The target is the periplasmic heavy metal sensor from Caldithrix sp.

Target sequence: MRISNSVLKHTGLCCTIILFTLVGTILGQPRRRTLPDSSEIGVMVDTLAANLTLSDSVKSKVNRVYFASFTELKKELGGNRDDFRAMRNIRREITEKREKDTMALLNDKQKKAFTKIIEKRHNQMRERMKERRRQF

Starting nanobody, numbered sequentially along its chain: QVQLQESGGGLVQAGGSLRLSCAASGSDISFSILGWYRQAPGKQRELVAAINIIDDAIYANSVKGRFTISRDNAANTVYLQMNSLKPEDTAVYYCNVKEDFGFFVIGEYWGQGTQVTVSS

Here is the predicted structure of the unmutated complex.
């Protein structure tokens, strides 16, 4: 499988004009909106496809899972929501469903790798929460 | 902070072999797409080989059958075995690590490069 030019282009697009698009206009904005746009979702799927050697068929299905998931998340978090605990729970539930639905499309070797990716992301989130707590 | 240190370059006669190494620190390469790129004078940097987290590798057509990318996760090191070298392989070779941090962010890191010169 070819390493996706979109992964390089994401960084390379950032290297070229770096339109300050949604990647991090002025070099990784300090506080980003948490919802990716269509281009960023595409990069996520391209990156996963490259990491796990997804066939075109599986990649297409994962793409649908990811777009549906973030569309749902945008709807649930849209508008003026004051209940941050409920919003956090919604993000978690939708994320877990996306991970589960993606996992169901993978073969055993890919599942093992995806599990490690998920664990790494969860560990990164825990480290971020520790950092925030220490600032009190 | 991710740091990449290439080694193993040098001068070699056509038909010879070299093995490049890239030691990483600050990142666990077992979660990364690893690559070797090269840049000859006056040319753009081009992909030579890449290997993903399930050890599937791809190669530029010009090096297939002659070069082999591999990784040693315990040593946090990626390798490029270069056999049957040709003068056209002369370039600065760069190690590349692409890491998915989550949260829609992809990190990309480059080594400083190591010169490979094939005489002949």
């Amino acid at each position: 499988m070819r390493i996706s030019n979109s992964v390089l282009k994401h960084t390379g697009l950032c290297c070229t004009i770096i339109l300050f698009t949604l990647v991090g206009t002025i070099l990784g904005q300090p506080r980003r909106r948490t919802l990716p746009d269509s281009s960023e979702i595409g990069v996520m799927v391209d990156t996963l496809a490259a990491n796990l050697t997804l066939s075109d068929s599986v990649k297409s299905k994962v793409n649908r899972v990811y777009f549906a998931s973030f569309t749902e998340l945008k709807k649930e978090l849209g508008g003026n929501r004051d209940d941050f605990r409920a919003m956090r729970n919604i993000r978690r539930e939708i994320t877990e469903k996306r991970e589960k639905d993606t996992m169901a499309l993978l073969n055993d070797k890919q599942k093992k790798a995806f599990t490690k990716i998920i664990e790494k992301r969860h560990n990164q989130m825990r480290e971020r929460m520790k950092e925030r707590r220490r600032q009190f | 902070q991710v740091q990449l240190q290439e080694s193993g370059g040098g001068l070699v006669q056509a038909g010879g072999s070299l093995r490049l190494s890239c030691a990483a620190s600050g990142s666990d390469i077992s979660f990364s797409i690893l690559g070797w790129y090269r840049q000859a004078p006056g040319k753009q940097r081009e992909l030579v080989a890449a290997i993903n987290i399930i050890d599937d590798a791809i190669y530029a057509n010009s090096v297939k059958g002659r070069f082999t990318i591999s990784r040693d996760n315990a040593a946090n090191t990626v390798y490029l075995q270069m056999n049957s070298l040709k003068p056209e392989d002369t370039a600065v070779y760069y190690c590349n690590v692409k890491e998915d941090f989550g949260f829609f962010v992809i990190g990309e890191y480059w080594g400083q490069g190591t010169q490979v010169t094939v005489s002949s």

All structures and mutation effects described here are computational predictions, not measurements.

In terms of binding the target, N52Y presumably makes the binder far inferior to the starting design. Binder Asn52, in CDR2, hydrogen-bonds to the backbone of target Ala50 and Asn51 and also to Thr53, while resting against Asn51. With tyrosine there, the binder cannot be placed reliably. A bulky ring probably cannot reproduce the close polar fit of the small amide.

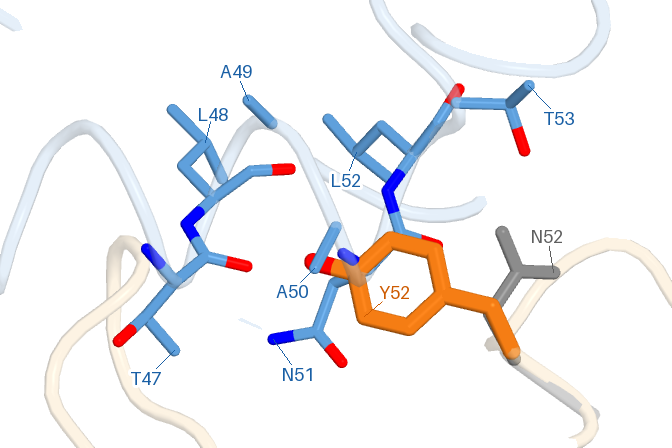
N52Y overlaid on the earlier pose, with the old side chain gray, the new one orange and target residues, including Ala50, Asn51 and Thr53, blue. Each close-up shows one of several predicted models, with close polar atoms joined by dashes; the text follows the consensus of the predictions, so the two can differ.

I54V is predicted to be strongly unfavorable for binding. Ile54 of CDR2 lies against target Leu52 and Lys109, and its backbone hydrogen-bonds to that lysine. Valine is only one carbon smaller, yet the mutant has no dependable binding mode, which suggests that the full reach of isoleucine matters.

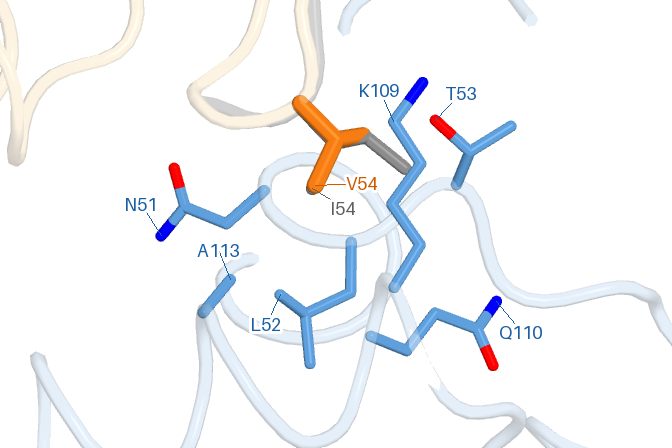
I54V overlaid on the earlier pose, beside target Leu52, Lys109 and Ala113.

With I53V/I106M, affinity for the target will probably decrease sharply. Binder Ile53 in CDR2 nestles among target Asn51, Leu52, Ala113 and Ile117, while Ile106 in CDR3 meets target Thr47. No convincing complex emerges for the mutant. Valine may underfill the first site, or flexible methionine may suit the second poorly, but their effects cannot be separated.

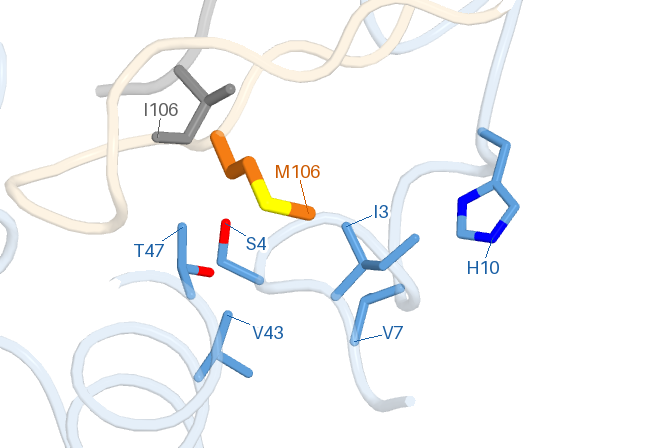
I106M, with target residues including Val43 and Thr47.

Should the binder carry N52R/F104T, its predicted affinity will fall steeply. The pair replaces both the hydrogen-bonding Asn52 and the CDR3 ring that covers target Pro36 and Met44, leaving the binder's placement uncertain. Given N52Y, losing the asparagine could be explanation enough, though threonine may contribute.

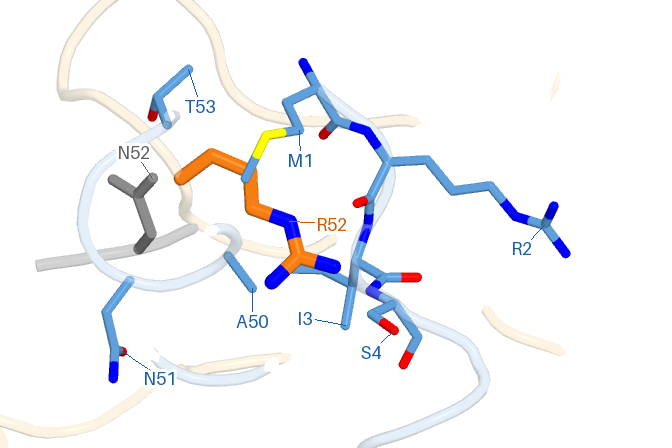
N52R overlaid on the earlier pose, near target Ala50, Asn51 and Thr53.

F101L presumably makes the binder superior to the starting design. Phe101 in CDR3 only grazes target Gln124, whereas Leu101, in a shifted pose, makes a backbone hydrogen bond to it. A leucine side chain cannot form such a bond, so the benefit is probably indirect, perhaps from letting the loop settle differently. This mutant becomes the best design so far, and F101L is carried forward.

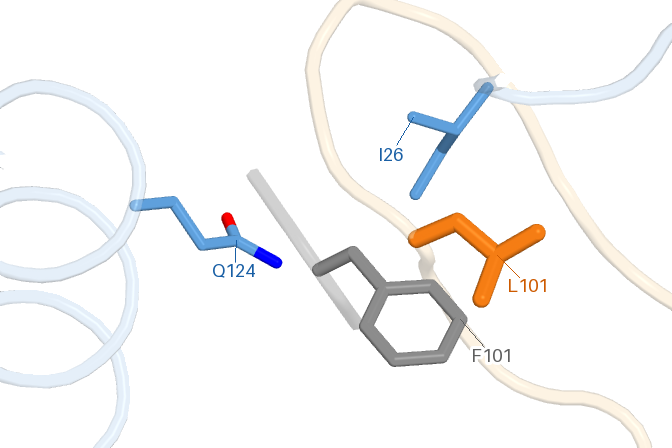
F101L, with target Ile26 and Gln124.

D100I/G102T is computed to be highly unfavorable for binding. In CDR3, Asp100 touches target Thr47 and holds target Arg121 through a salt bridge and a backbone hydrogen bond. Isoleucine instead leans on target Asn51. Binder Gly102 has only glancing contact with target Arg121 and Gln124, while threonine presses against Arg121. The binder moves, separating its Phe103 from target Met125 and Arg128 and its Phe104 from target Pro36. Both the lost charge and a stiffer loop are plausible causes.

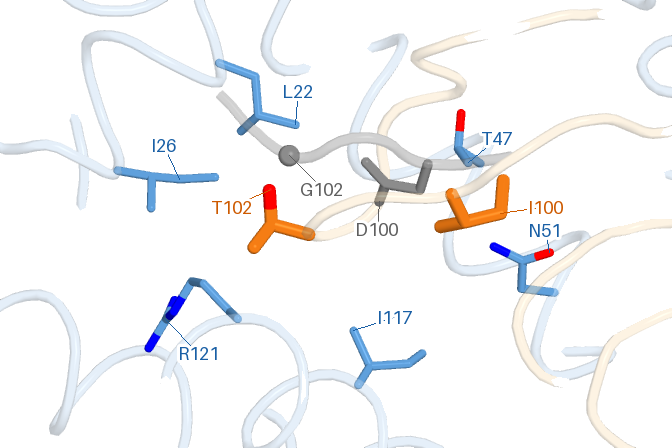
D100I/G102T, with the old binder overlaid on the new pose near target Thr47, Asn51 and Arg121.

With N52R/F103R, affinity will probably drop far below that of the best design so far. The binder gives up the Asn52 amide along with the CDR3 ring that lies on target Met125 and Arg128, and no trustworthy pose results. An arginine near target Arg128 might be repelled, but disrupting the CDR2 hydrogen bonds could also account for the drop.

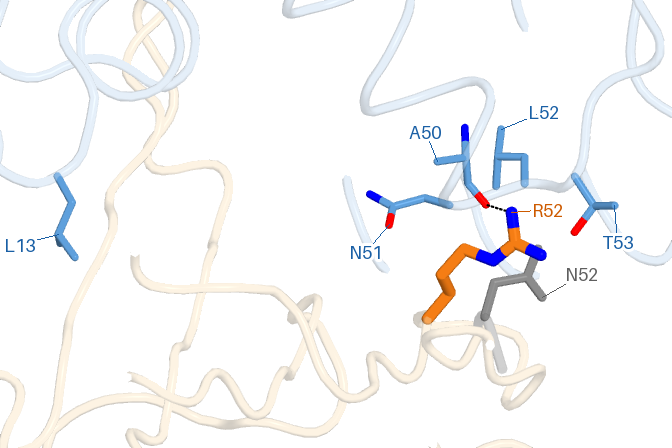
N52R, with target Ala50, Asn51, Leu52 and Thr53.

Should the binder carry D56F/F103Y, its affinity is expected to fall greatly. Asp56 in CDR2 sits against target Thr53 and hydrogen-bonds to it, a bond that a phenylalanine side chain cannot make. Tyrosine adds a hydroxyl to the ring beside target Met125 and Arg128. D56F is the more drastic change chemically, but without a reliable structure or single mutants, neither can be blamed alone.

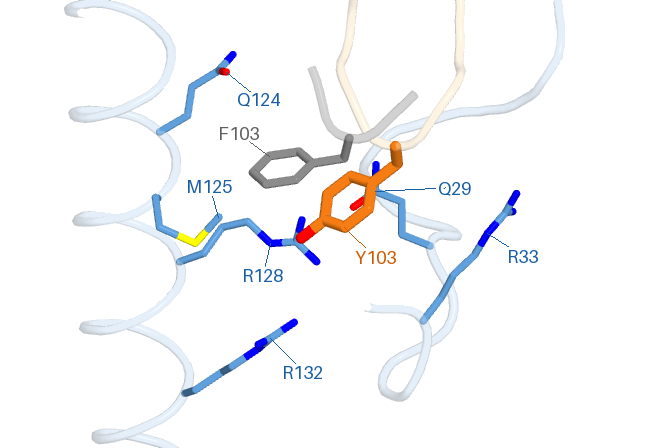
F103Y overlaid on the earlier pose, near target Gln124, Met125 and Arg128.

For binding this target, F31W/D100E is presumably far inferior to the best design so far. Phe31 in CDR1 rests on target Lys116 and Lys120, and binder Asp100 pairs with target Arg121. The mutations preserve aromatic character and negative charge, yet the mutant finds no clear docking position. Both enlarge the side chain, so at least one site may have little room to spare.

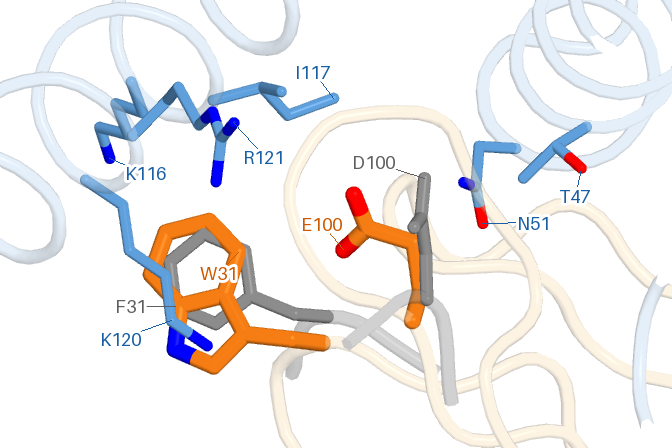
F31W/D100E, with target Thr47, Lys116, Lys120 and Arg121.

I58L/I106Y is predicted to be unfavorable for binding. Ile58 in CDR2 has no lasting contact with the target, and leucine merely brushes target Thr16. Binder Tyr106 keeps the contact that isoleucine makes with target Thr47, but the pose changes and binder Asp100 loses its own contact with that threonine. The larger ring may be displacing the loop, although I58L could share responsibility.

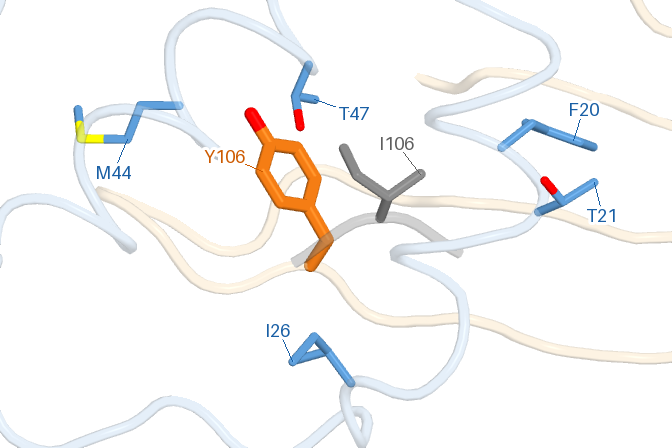
I106Y, with target residues including Met44 and Thr47.

In the event of F103G, affinity will probably decrease. The ring's contacts with target Met125 and Arg128 vanish, and glycine only skims target Met44, Thr47 and Leu48. In the altered pose, binder Asp100 trades its salt bridge with target Arg121 for a hydrogen bond to Asn51, and binder Leu101 reaches target Lys120. Binder Ile33 and Phe104 lose touch with target Ala50 and Pro36, respectively. Phenylalanine therefore seems to help position CDR3 as a whole.

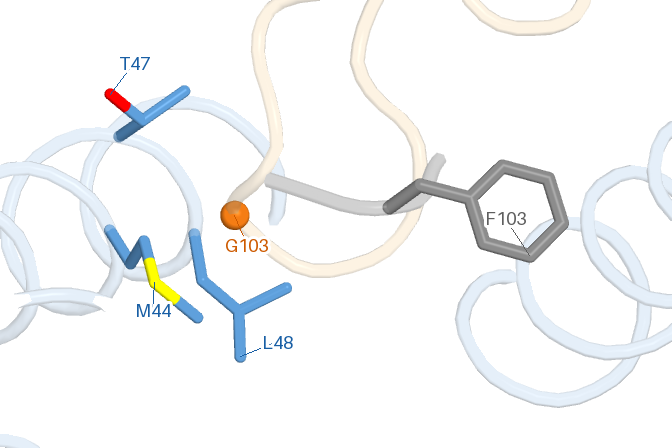
F103G, with the old binder overlaid on the new pose beside target Met44, Thr47 and Leu48.

Should the binder carry F31L/V105R, its modelled affinity will rise. Like the phenylalanine before it, Leu31 lies along target Lys116 and Lys120, whose long hydrocarbon stems can suit a nonpolar partner. Position 105 in CDR3 makes no persistent contact as either valine or arginine. As the pose adjusts, binder Asp100 gains a backbone hydrogen bond to target Lys120 and leaves Thr47. These contacts do not reveal which mutation helps. Both join F101L in the best design so far.

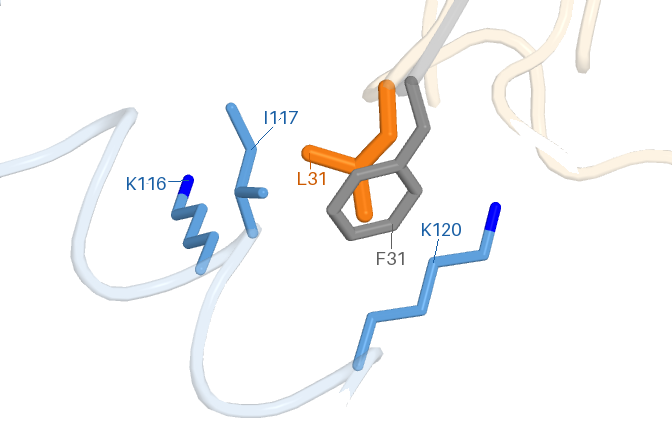
F31L, with target Lys116, Ile117 and Lys120.

In terms of binding, D55G/F104G presumably makes the binder superior to the best design so far. Position 55 in CDR2 has no stable target contact before or after. Binder Phe104 by now lies against target Leu35, Pro36, Glu40 and Met44, whereas glycine scarcely reaches Glu40, Val43 and Met44.

The binder also repositions. Its Leu31 gains target Ile117, its Asp100 recovers target Thr47 and moves its backbone hydrogen bond from Lys120 to Arg121, and its Phe103 leaves target Arg128. Added flexibility in either loop may allow a fit that outweighs the lost aromatic packing. Both glycines are carried forward.

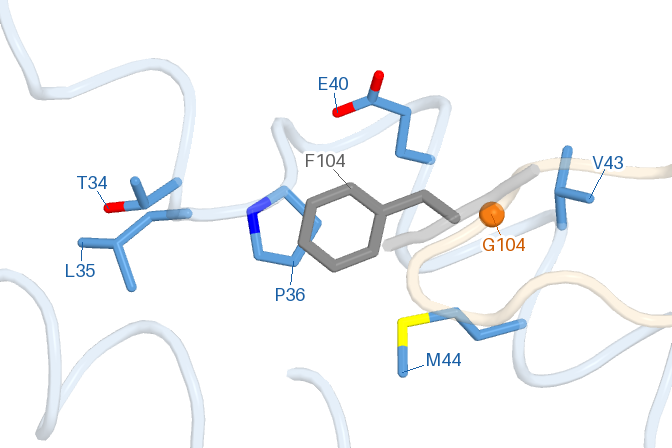
F104G, with target Leu35, Pro36, Glu40, Val43 and Met44.

L31P is expected to be very unfavorable for binding. Binder Leu31 spans target Lys116, Ile117 and Lys120, but proline retains only Lys120. In the shifted complex, binder Glu99 gains packing against that lysine, while binder Ile53 loses target Leu52 and binder Asp100 loses its backbone hydrogen bond to target Arg121. Proline's short reach and constrained backbone probably disturb the seating of all three loops.

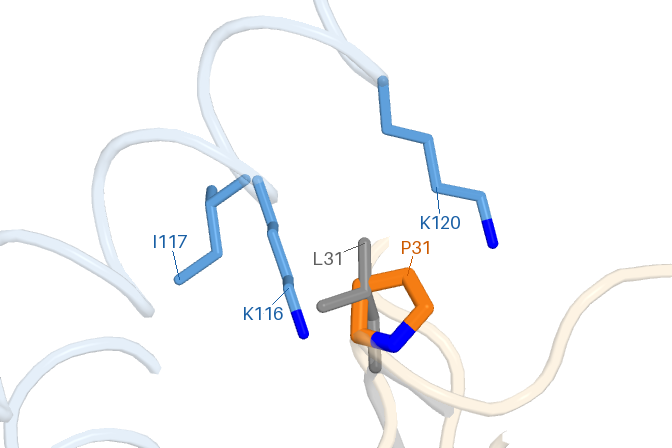
L31P, with target Lys116, Ile117 and Lys120.

With D100T, affinity will probably decrease. Threonine makes only faint contact with target Thr47 and Asn51, giving up aspartate's salt bridge and backbone hydrogen bond to target Arg121. The pose moves, and the neighboring salt bridge from binder Glu99 to target Lys120 also breaks. This single mutation suggests that aspartate anchors this stretch of CDR3 to the target's basic helix.

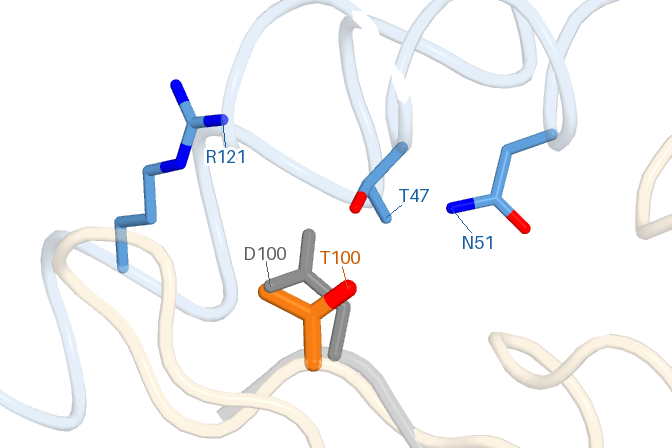
D100T, with target Thr47, Asn51 and Arg121.

Should the binder carry N52L, its predicted affinity will fall sharply. Leucine is close to asparagine in size, but its side chain cannot hydrogen-bond to target Ala50, Asn51 or Thr53, and the mutant has no well-defined pose. Together with the tyrosine and arginine mutants, this points to a need for both compact shape and well-placed polar groups.

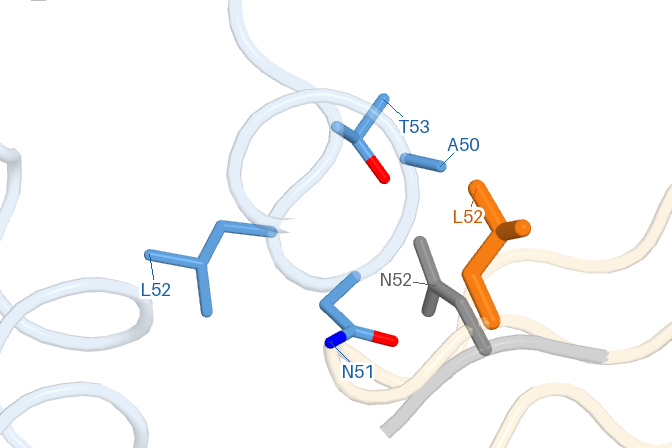
N52L overlaid on the earlier pose, beside target Ala50, Asn51, Leu52 and Thr53.

The best design overall carries F31L/D55G/F101L/F104G/V105R. It is predicted to bind far better than the starting nanobody, with a confidently modelled interface.

Final sequence: QVQLQESGGGLVQAGGSLRLSCAASGSDISLSILGWYRQAPGKQRELVAAINIIGDAIYANSVKGRFTISRDNAANTVYLQMNSLKPEDTAVYYCNVKEDLGFGRIGEYWGQGTQVTVSS

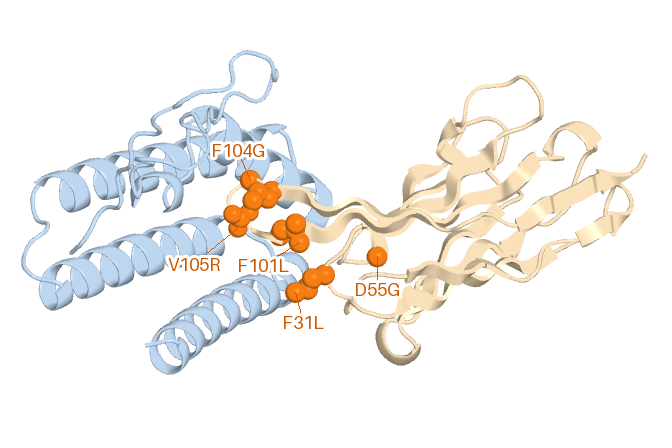
The final complex, with the target pale blue, the binder pale orange and the side chains that differ from the start as orange spheres.

The predictions favor a binder that preserves the contact residues of CDR2. That means asparagine at 52 for the backbone of target Ala50 and Asn51, isoleucines at 53 and 54 for the patch around target Leu52, Lys109, Ala113 and Ile117, and probably aspartate at 56 for target Thr53. Positions 53 and 56 change only in double mutants, so the evidence there is weaker.

The target's basic helix appears to want acidic partners, with binder Glu99 facing Lys120 and binder Asp100 facing Arg121, plus a nonpolar side chain such as leucine at binder position 31. Binder Ile33 adds packing at target Ala50 and Asn51, as binder Ile106 does at target Thr47. Elsewhere in CDR3, leucine is favored over phenylalanine at 101 and phenylalanine over glycine at 103, while the ring at 104 is dispensable, at least alongside D55G. The predictions argue against replacing Asn52, shortening Ile54, removing the charge at 100 or putting proline at 31.